# Fitting a nanobody to a bacterial SRPBCC domain protein

How can a binder cover an oily surface without stranding the charges beside it? That is the problem at this site on a bacterial SRPBCC domain-containing protein, where aromatic rings and methionines lie among acidic side chains and an arginine. Nonpolar groups gain from leaving water, while buried polar groups need new partners.

Target sequence: MKNSHRNSALKIVRKFDVAPEKVFDAFTKPEAMRVWWTSDTEFDIDLKVGGQWTITREENDMTLTMTGEYLEVDPPHRLKYTIAMPQFSPNSDVIMIDIKPDRKGCVVTFVQTGKDIAAELHELPEGAVSESEKGWQQGFDLMAAAWKNKQE

Starting nanobody: EVQLVESGGGLVQPGGSLRLSCAASGRSISRSILAWYRQAPGKGRELVAGITSGGSTKYADSVKGRFTISRDNAKNTLYLQMNSLRPEDTAVYYCAALLPKGPVVIMGYGSLYDYWGQGTLVTVSS

Folding the sequences together gives this model.
Amino acid sequence: MKNSHRNSALKIVRKFDVAPEKVFDAFTKPEAMRVWWTSDTEFDIDLKVGGQWTITREENDMTLTMTGEYLEVDPPHRLKYTIAMPQFSPNSDVIMIDIKPDRKGCVVTFVQTGKDIAAELHELPEGAVSESEKGWQQGFDLMAAAWKNKQE
Amino acid sequence: EVQLVESGGGLVQPGGSLRLSCAASGRSISRSILAWYRQAPGKGRELVAGITSGGSTKYADSVKGRFTISRDNAKNTLYLQMNSLRPEDTAVYYCAALLPKGPVVIMGYGSLYDYWGQGTLVTVSS
């Protein structure tokens, strides 16, 4: 294997100064998701094991879709779901989010596994940051910025 | 980095046909949404046709039944077959590519298409 020592999964660890519940809601409740999604985004979320979720946005006559199924729902500490963007790939990846209390805030561990993220990571130059990691980190940065202003 | 180069434009009489090509270099576009846009003099760019990585297509109403978008991932190339051409099809035609970017493309904080060609002129005139 040419890349047997390289990661085939994306892992992000972030600390936040808010309770675990606030992070869990930002991944699962449309009103809380607004802190990191644009106002023209539509959410359709059935938050239960086996429930479907869909996020859509219209841009220049294109419908952009992200969708999946919940596999584990354990608020406020754990969420696991499938994720697909059908306009780019017929495959689904799996996302696992683990939220642990840490002092007055929490530590979030985000893991994405599957064929699409593995292919993306294996084609990167060594040391480069994937587009998927950049996108998720931008979402986490937007969450942190929104919550920092509220704390004050 | 992706570079897109269109070719195949030219002067054609109404009712004629042209096939446009868009050659991509730098990176594979096989996992990309690809599109043809056009811009007539004094007008904004408009979508002509789009194609997903899985081959699903979308067409502007004005070109349905006359134009066919296709892709050849092995050649890293996008095509537009234009039949039954009309004077109103006169425009500079651009190809565009949107590469997979995880959630940021759905979040709406970036540009939809990452890369654009320089365009090829199609003139339909009697």

All structures and binding outcomes here are computed predictions, not laboratory measurements. Numbering is sequential along each chain and follows no antibody scheme. Each round edits the best design so far, called the template, and is compared with it. CDR1, CDR2 and CDR3 are the nanobody's binding loops.

## S53A+V104L

What happens when CDR2 loses a hydroxyl and a CDR3 valine lengthens to leucine?

S53A+V104L is predicted to bind more tightly and becomes the template. Ala53 keeps the backbone-to-backbone hydrogen bond with target Gln87 and still rests against Phe88, though serine's bond to the Phe88 backbone goes. Leu104 lies on the target helix at Gly135, as valine does. Glycine leaves room that leucine may fill better, but the contacts do not show which edit helps.

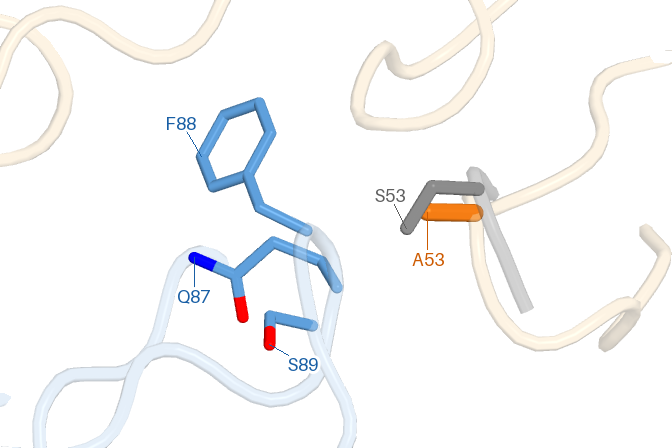
S53A beside target Gln87, Phe88 and Ser89, with the old side chain gray, the new one orange and target residues blue. In every panel, a dashed line is a polar contact in that particular model; the text counts only contacts that most of the models share.

## S32M+L98T

How does a methionine in CDR1 fare alongside a threonine in CDR3?

Predicted binding is about the same for S32M+L98T, so the template stands. Ser32 only grazes target Phe88, and Met32 finds no lasting partner. Thr98 keeps leucine's contact with that ring, suggesting that a smaller side chain can serve here.

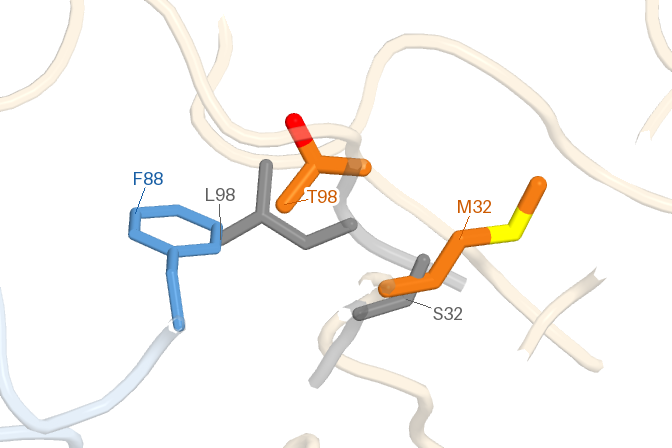
L98T and S32M with target Phe88.

## I33S+P100I

What if CDR1 gives up an isoleucine while CDR3 gains one?

I33S+P100I is predicted to bind far more weakly and is dropped. In the template, Ile33 nestles against target Met62, Gln87 and Phe88, and Pro100 also meets Phe88. The variant cannot be placed reliably, so its contacts are unknown. Serine may leave the nonpolar patch uncovered, and losing proline may loosen the loop.

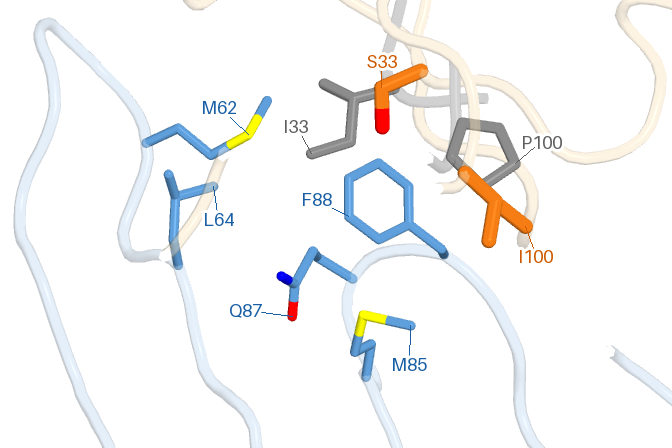
I33S and P100I with target Met62, Leu64, Met85, Gln87 and Phe88.

## A53N+I106V

What comes of an amide in CDR2 and a shorter branched residue in CDR3?

Modelled binding weakens with A53N+I106V, and neither edit is kept. Asn53 hydrogen-bonds to the backbone of target Phe88 but loses alanine's backbone pairing with Gln87. Val106 retains isoleucine's partners, including target Trp37, Leu64 and Met66, and adds Ile55 and Thr56. The cost could lie in the lost pairing or in valine's smaller volume.

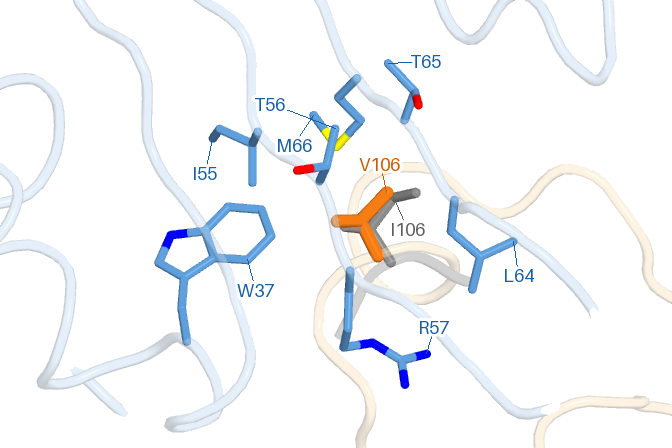
I106V among target Trp37, Ile55, Thr56, Arg57, Leu64 and Met66.

## L104I+Y109P

How does CDR3 respond to a relocated branch and a proline in place of tyrosine?

L104I+Y109P is expected to bind more weakly, leaving the template in place. Ile104 still meets target Gly135, but Pro109 loses tyrosine's contact with Thr38. The binder shifts, and its Val105 and Ile106 part from target Phe88 and Leu64 respectively. Both new residues restrict the backbone, so either may distort the loop.

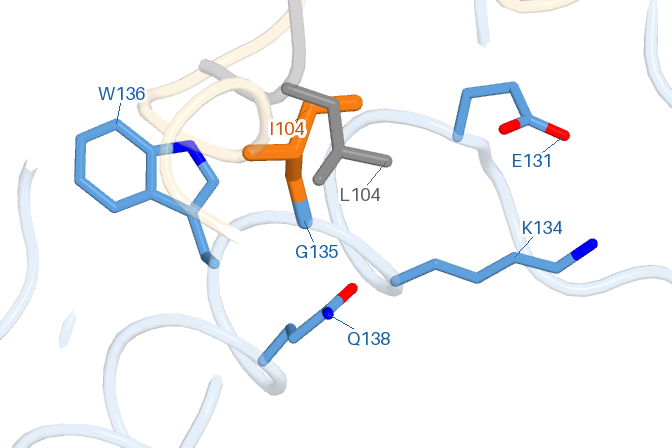
L104I beside target Glu131, Lys134, Gly135, Trp136 and Gln138.

## V105F+L112K

What do an aromatic ring and a positive charge do in CDR3?

V105F+L112K leaves predicted binding essentially unchanged and is not carried forward. Phe105 keeps valine's contact with target Phe88, reaches Leu64 and bonds through its backbone to Arg57. Lys112 loses leucine's contact with target Glu59 and forms no steady salt bridge, despite the opposite charges. Gain and loss may cancel.

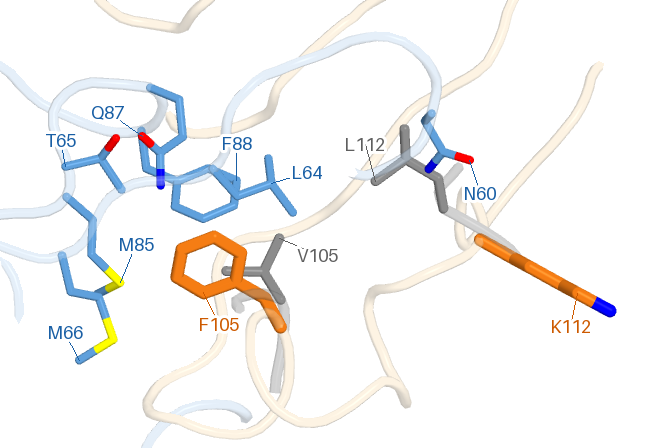
V105F and L112K with target Asn60, Leu64, Met85 and Phe88.

## R31F+P100N

Does it matter if a CDR1 arginine turns aromatic and a CDR3 proline turns polar?

R31F+P100N is predicted to bind about as tightly as the template, which stays. Arg31 brushes target Phe88, Ala119, Glu120 and Glu123, while Phe31 brushes only Phe88. Asn100 leans on that ring as proline does, so proline's rigidity appears dispensable.

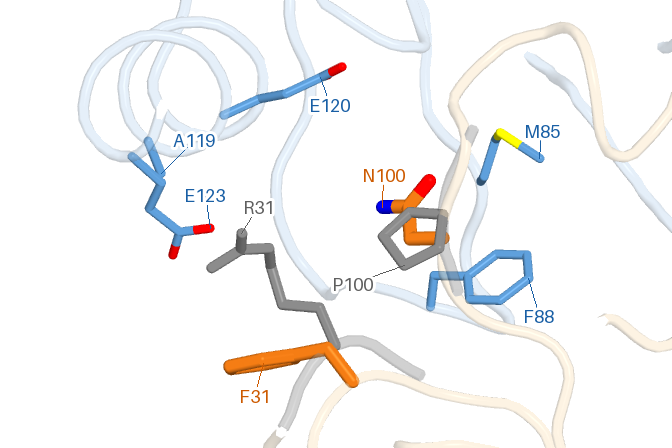
P100N and R31F with target Met85, Phe88, Ala119, Glu120 and Glu123.

## P100W+L112D

What follows when CDR3 receives a tryptophan and an aspartate?

The prediction for P100W+L112D is tighter binding, and both edits enter the template. Where proline meets only target Phe88, Trp100 also covers Met85, Asp116 and Glu120, and hydrogen-bonds to Glu120. An indole, broad and nonpolar with an NH donor, plausibly suits this border between oily and acidic surface. Asp112 exchanges leucine's contact with target Glu59 for a hydrogen bond to Asn60. Either edit, or both, may supply the gain.

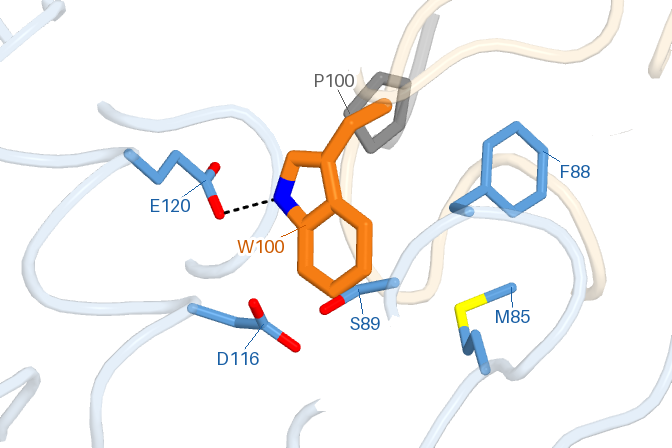
P100W with target Met85, Phe88, Ser89, Asp116 and Glu120.

## L98K+W100L

How does the design fare with a new CDR3 lysine and leucine replacing that tryptophan?

L98K+W100L is predicted to bind more weakly and is set aside. Lys98 forms a salt bridge with target Glu59 but gives up Met62. Leu100 keeps target Met85, Phe88 and Asp116 while losing both packing and hydrogen bonding at Glu120. The salt bridge apparently cannot repay these losses, perhaps because pairing charges means stripping away their water.

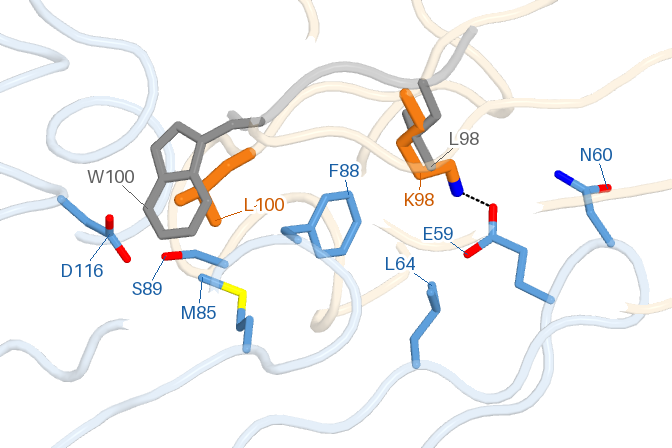
W100L and L98K with target Glu59, Met85, Phe88 and Asp116.

## G102Y+D112E

What if a CDR3 glycine becomes tyrosine and the aspartate grows by one carbon?

With G102Y+D112E, computed binding is weaker and the template is retained. Gly102 hardly meets the target, whereas Tyr102 presses against target Met66, Ile83, Met85 and Trp136 and bonds to the Met85 backbone. However, binder Pro103, Leu104 and Met107 lose contacts along the target helix, and Glu112 loses the hydrogen bond to target Asn60. The ring may gain its place at its neighbours' expense.

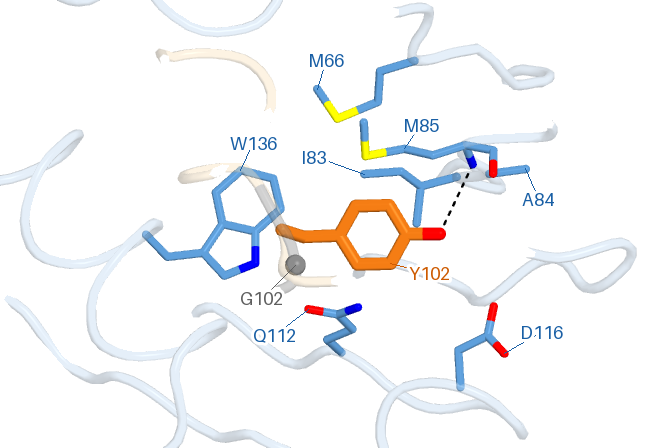
G102Y among target Met66, Ile83, Ala84, Met85 and Trp136.

## G102Y+L104T

And if the same tyrosine comes with a nearby threonine?

G102Y+L104T is predicted to bind far more weakly, so it too is dropped. Tyr102 settles much as before, while Thr104 only skims target Gly135, where leucine spans Glu131, Lys134 and Gly135. Binder Ser111 and Asp112 also lose their hydrogen bonds to target Arg57 and Asn60. The steeper fall suggests that covering the helix matters, though tyrosine is never tested alone.

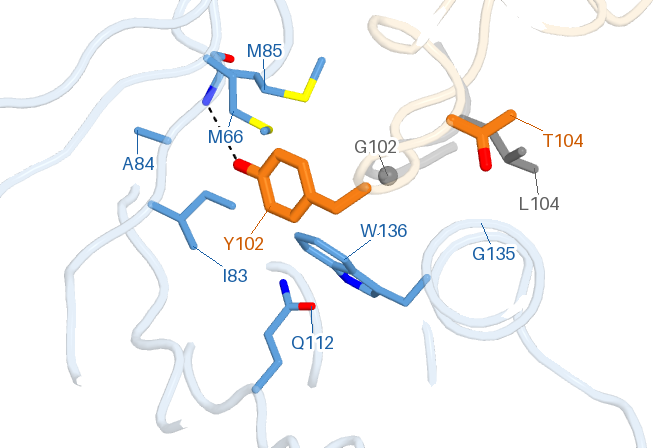
G102Y and L104T with target Met66, Ile83, Met85, Gly135 and Trp136.

## I106L

What does moving a single methyl branch in CDR3 do?

I106L is predicted to bind more tightly and joins the template. Leu106 stays against target Trp37, Ile55, Leu64 and Met66, but sheds isoleucine's contacts with Thr65 and Met85 and its backbone bond to Arg57. The gain belongs to this edit alone, yet the contacts do not explain it. Leucine may fit this nonpolar cluster with less strain.

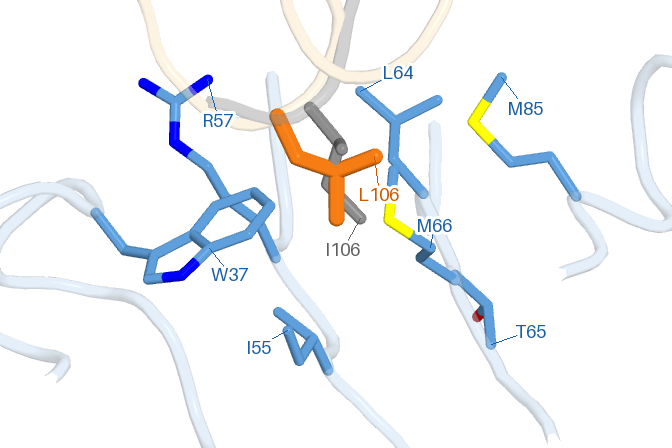
I106L among target Trp37, Ile55, Arg57, Leu64, Met66 and Met85.

## M107W

How does tryptophan compare with methionine at the next CDR3 position?

M107W weakens predicted binding, so methionine stays. Met107 lies against target Trp36, Trp37 and Gly135. Trp107 keeps Trp37, hydrogen-bonds to target Thr41 and turns toward Ile55, Leu64 and Met66, which binder Leu106 already covers. Binder Leu104 meanwhile loses target Glu131 and Lys134. The rigid ring probably crowds a loop that accommodates flexible methionine.

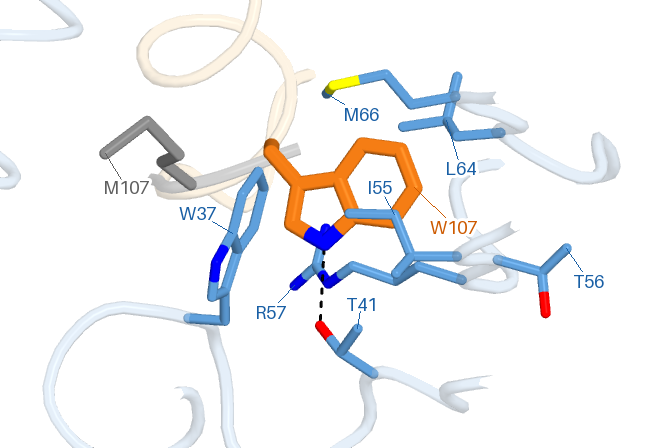
M107W with target Trp37, Thr41, Ile55, Arg57, Leu64 and Met66.

## S111N

What changes when an amide replaces a CDR3 hydroxyl?

S111N makes little difference to expected binding and is not adopted. Both residues touch target Glu59. Serine's hydrogen bond to target Arg57 gives way to one from the Asn111 backbone to target Asn60, which looks like an even trade.

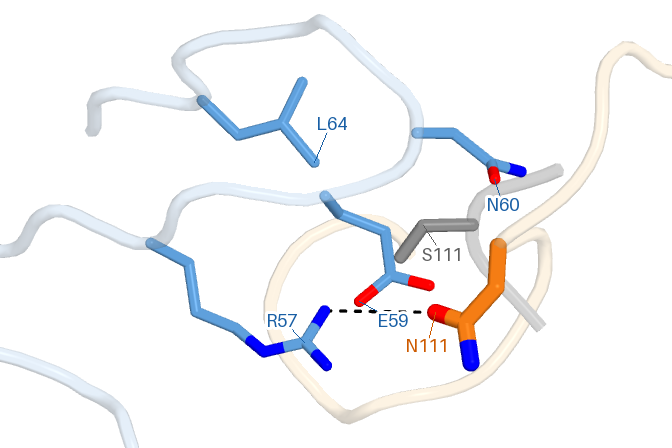
S111N beside target Arg57, Glu59, Asn60 and Leu64.

## V105W+G108S

What happens when a valine and a glycine in CDR3 both grow?

V105W+G108S is modelled as binding more weakly, and the template holds. Trp105 keeps target Leu64 and gains a backbone bond to Arg57, but loses valine's Met85 and Phe88. Ser108 preserves glycine's backbone bond to Arg57. Binder Leu104 and Ser111 also lose contacts, suggesting that the added bulk displaces the loop.

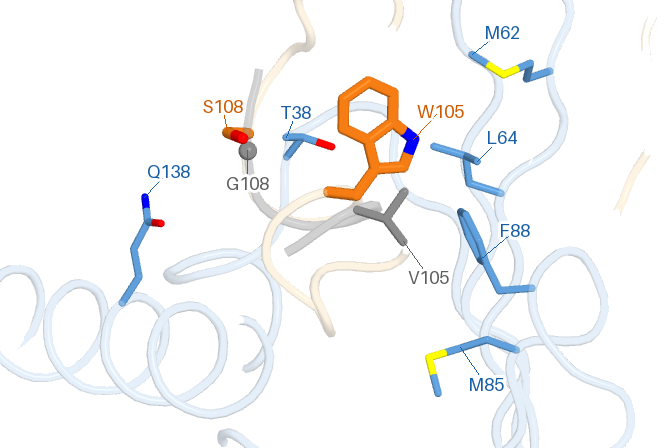
V105W and G108S with target Thr38, Met62, Leu64, Met85 and Phe88.

## T52Q+L99N

What is the effect of new amides in CDR2 and CDR3?

T52Q+L99N is predicted to bind more weakly and is left behind. Gln52 meets target Gln87 as threonine does, and Asn99, like leucine, scarcely reaches target Phe88. These nearly unchanged contacts do not account for the result.

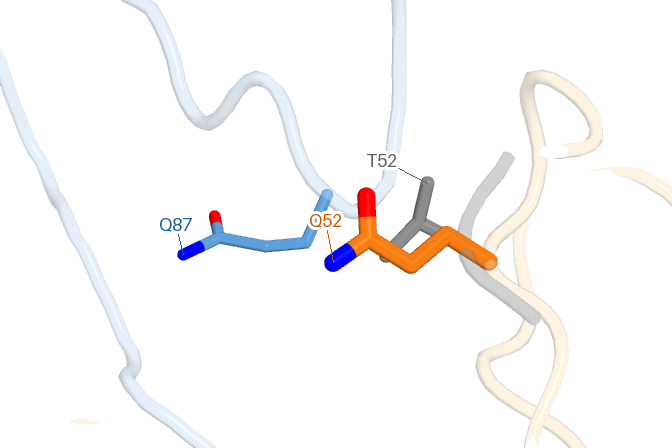
T52Q beside target Gln87.

## S28K+K101H

What if CDR1 gains a lysine while CDR3 swaps one for histidine?

Predicted binding stays about level with S28K+K101H, and the template is unchanged. Position 28 has no stable partner either way. His101 hydrogen-bonds to target Glu131, which lysine only grazes, but binder Gly108 and Ser111 lose their bonds to target Arg57, possibly offsetting the gain.

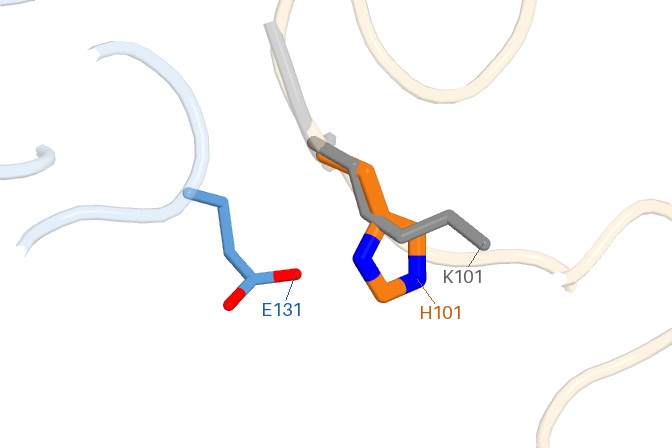
K101H beside target Glu131.

## S32M+V105I

How does the CDR1 methionine fare with a slightly larger branched residue in CDR3?

S32M+V105I is predicted to bind far more weakly and is not kept. Met32, like serine, makes only glancing contact. Ile105 retains target Leu64 and Phe88 but loses Met85, while binder Trp100 and Leu104 lose packing against target Glu120, Glu131 and Lys134. Since S32M appears earlier in a neutral pair, suspicion falls on V105I, although that comparison involves a different template.

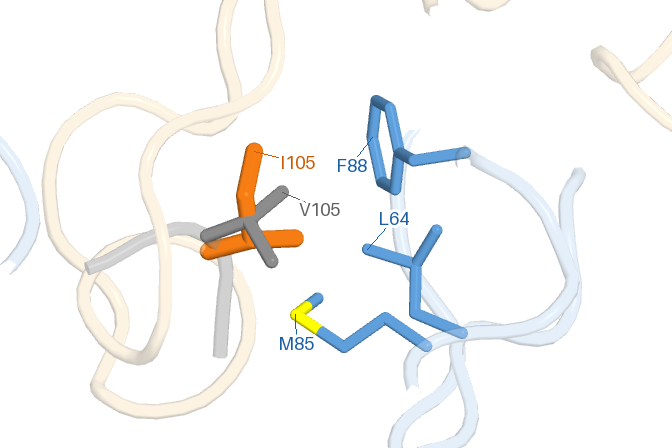
V105I with target Leu64, Met85 and Phe88.

## S53A+P100W+V104L+I106L+L112D

Which design comes out best overall?

It is the template carrying these five edits, which is predicted to bind far more tightly than the start, with a confidently modelled interface.

Final sequence: EVQLVESGGGLVQPGGSLRLSCAASGRSISRSILAWYRQAPGKGRELVAGITAGGSTKYADSVKGRFTISRDNAKNTLYLQMNSLRPEDTAVYYCAALLWKGPLVLMGYGSDYDYWGQGTLVTVSS

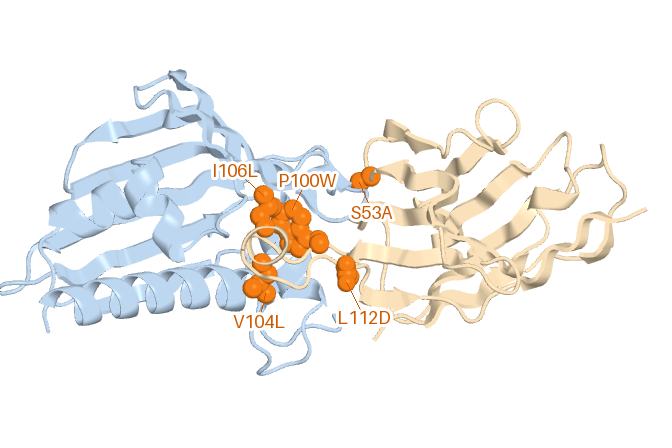
The whole final complex, with the target pale blue, the binder pale orange and side chains that differ from the start as orange spheres.

## What does this target want from a binder?

The predictions favor a closely fitted, largely nonpolar CDR3. Binder Leu106 fills the cluster of target Trp37, Ile55, Leu64 and Met66, and flexible Met107 lies against target Trp36 and Trp37. Single edits support both choices. Paired edits point to tryptophan at 100, bridging target Phe88 and Glu120, leucine at 104 over target Gly135, and compact valine at 105, although phenylalanine there is tolerated in an earlier template.

Around this core, the favored design surrounds target Phe88 with binder Ile33, Ala53 and Leu98, and keeps the Ala53 backbone paired with target Gln87. Short polar residues serve the edge, where binder Ser111 and Asp112 hydrogen-bond to target Arg57 and Asn60.

The predictions argue against tryptophan at binder position 107 and, less certainly, against serine at 33, tyrosine at 102, isoleucine or threonine at 104, isoleucine or tryptophan at 105, and proline at 109. Extra contacts at one position often come with losses at its neighbours, so the favored side chains are those that leave the rest of the loop seated.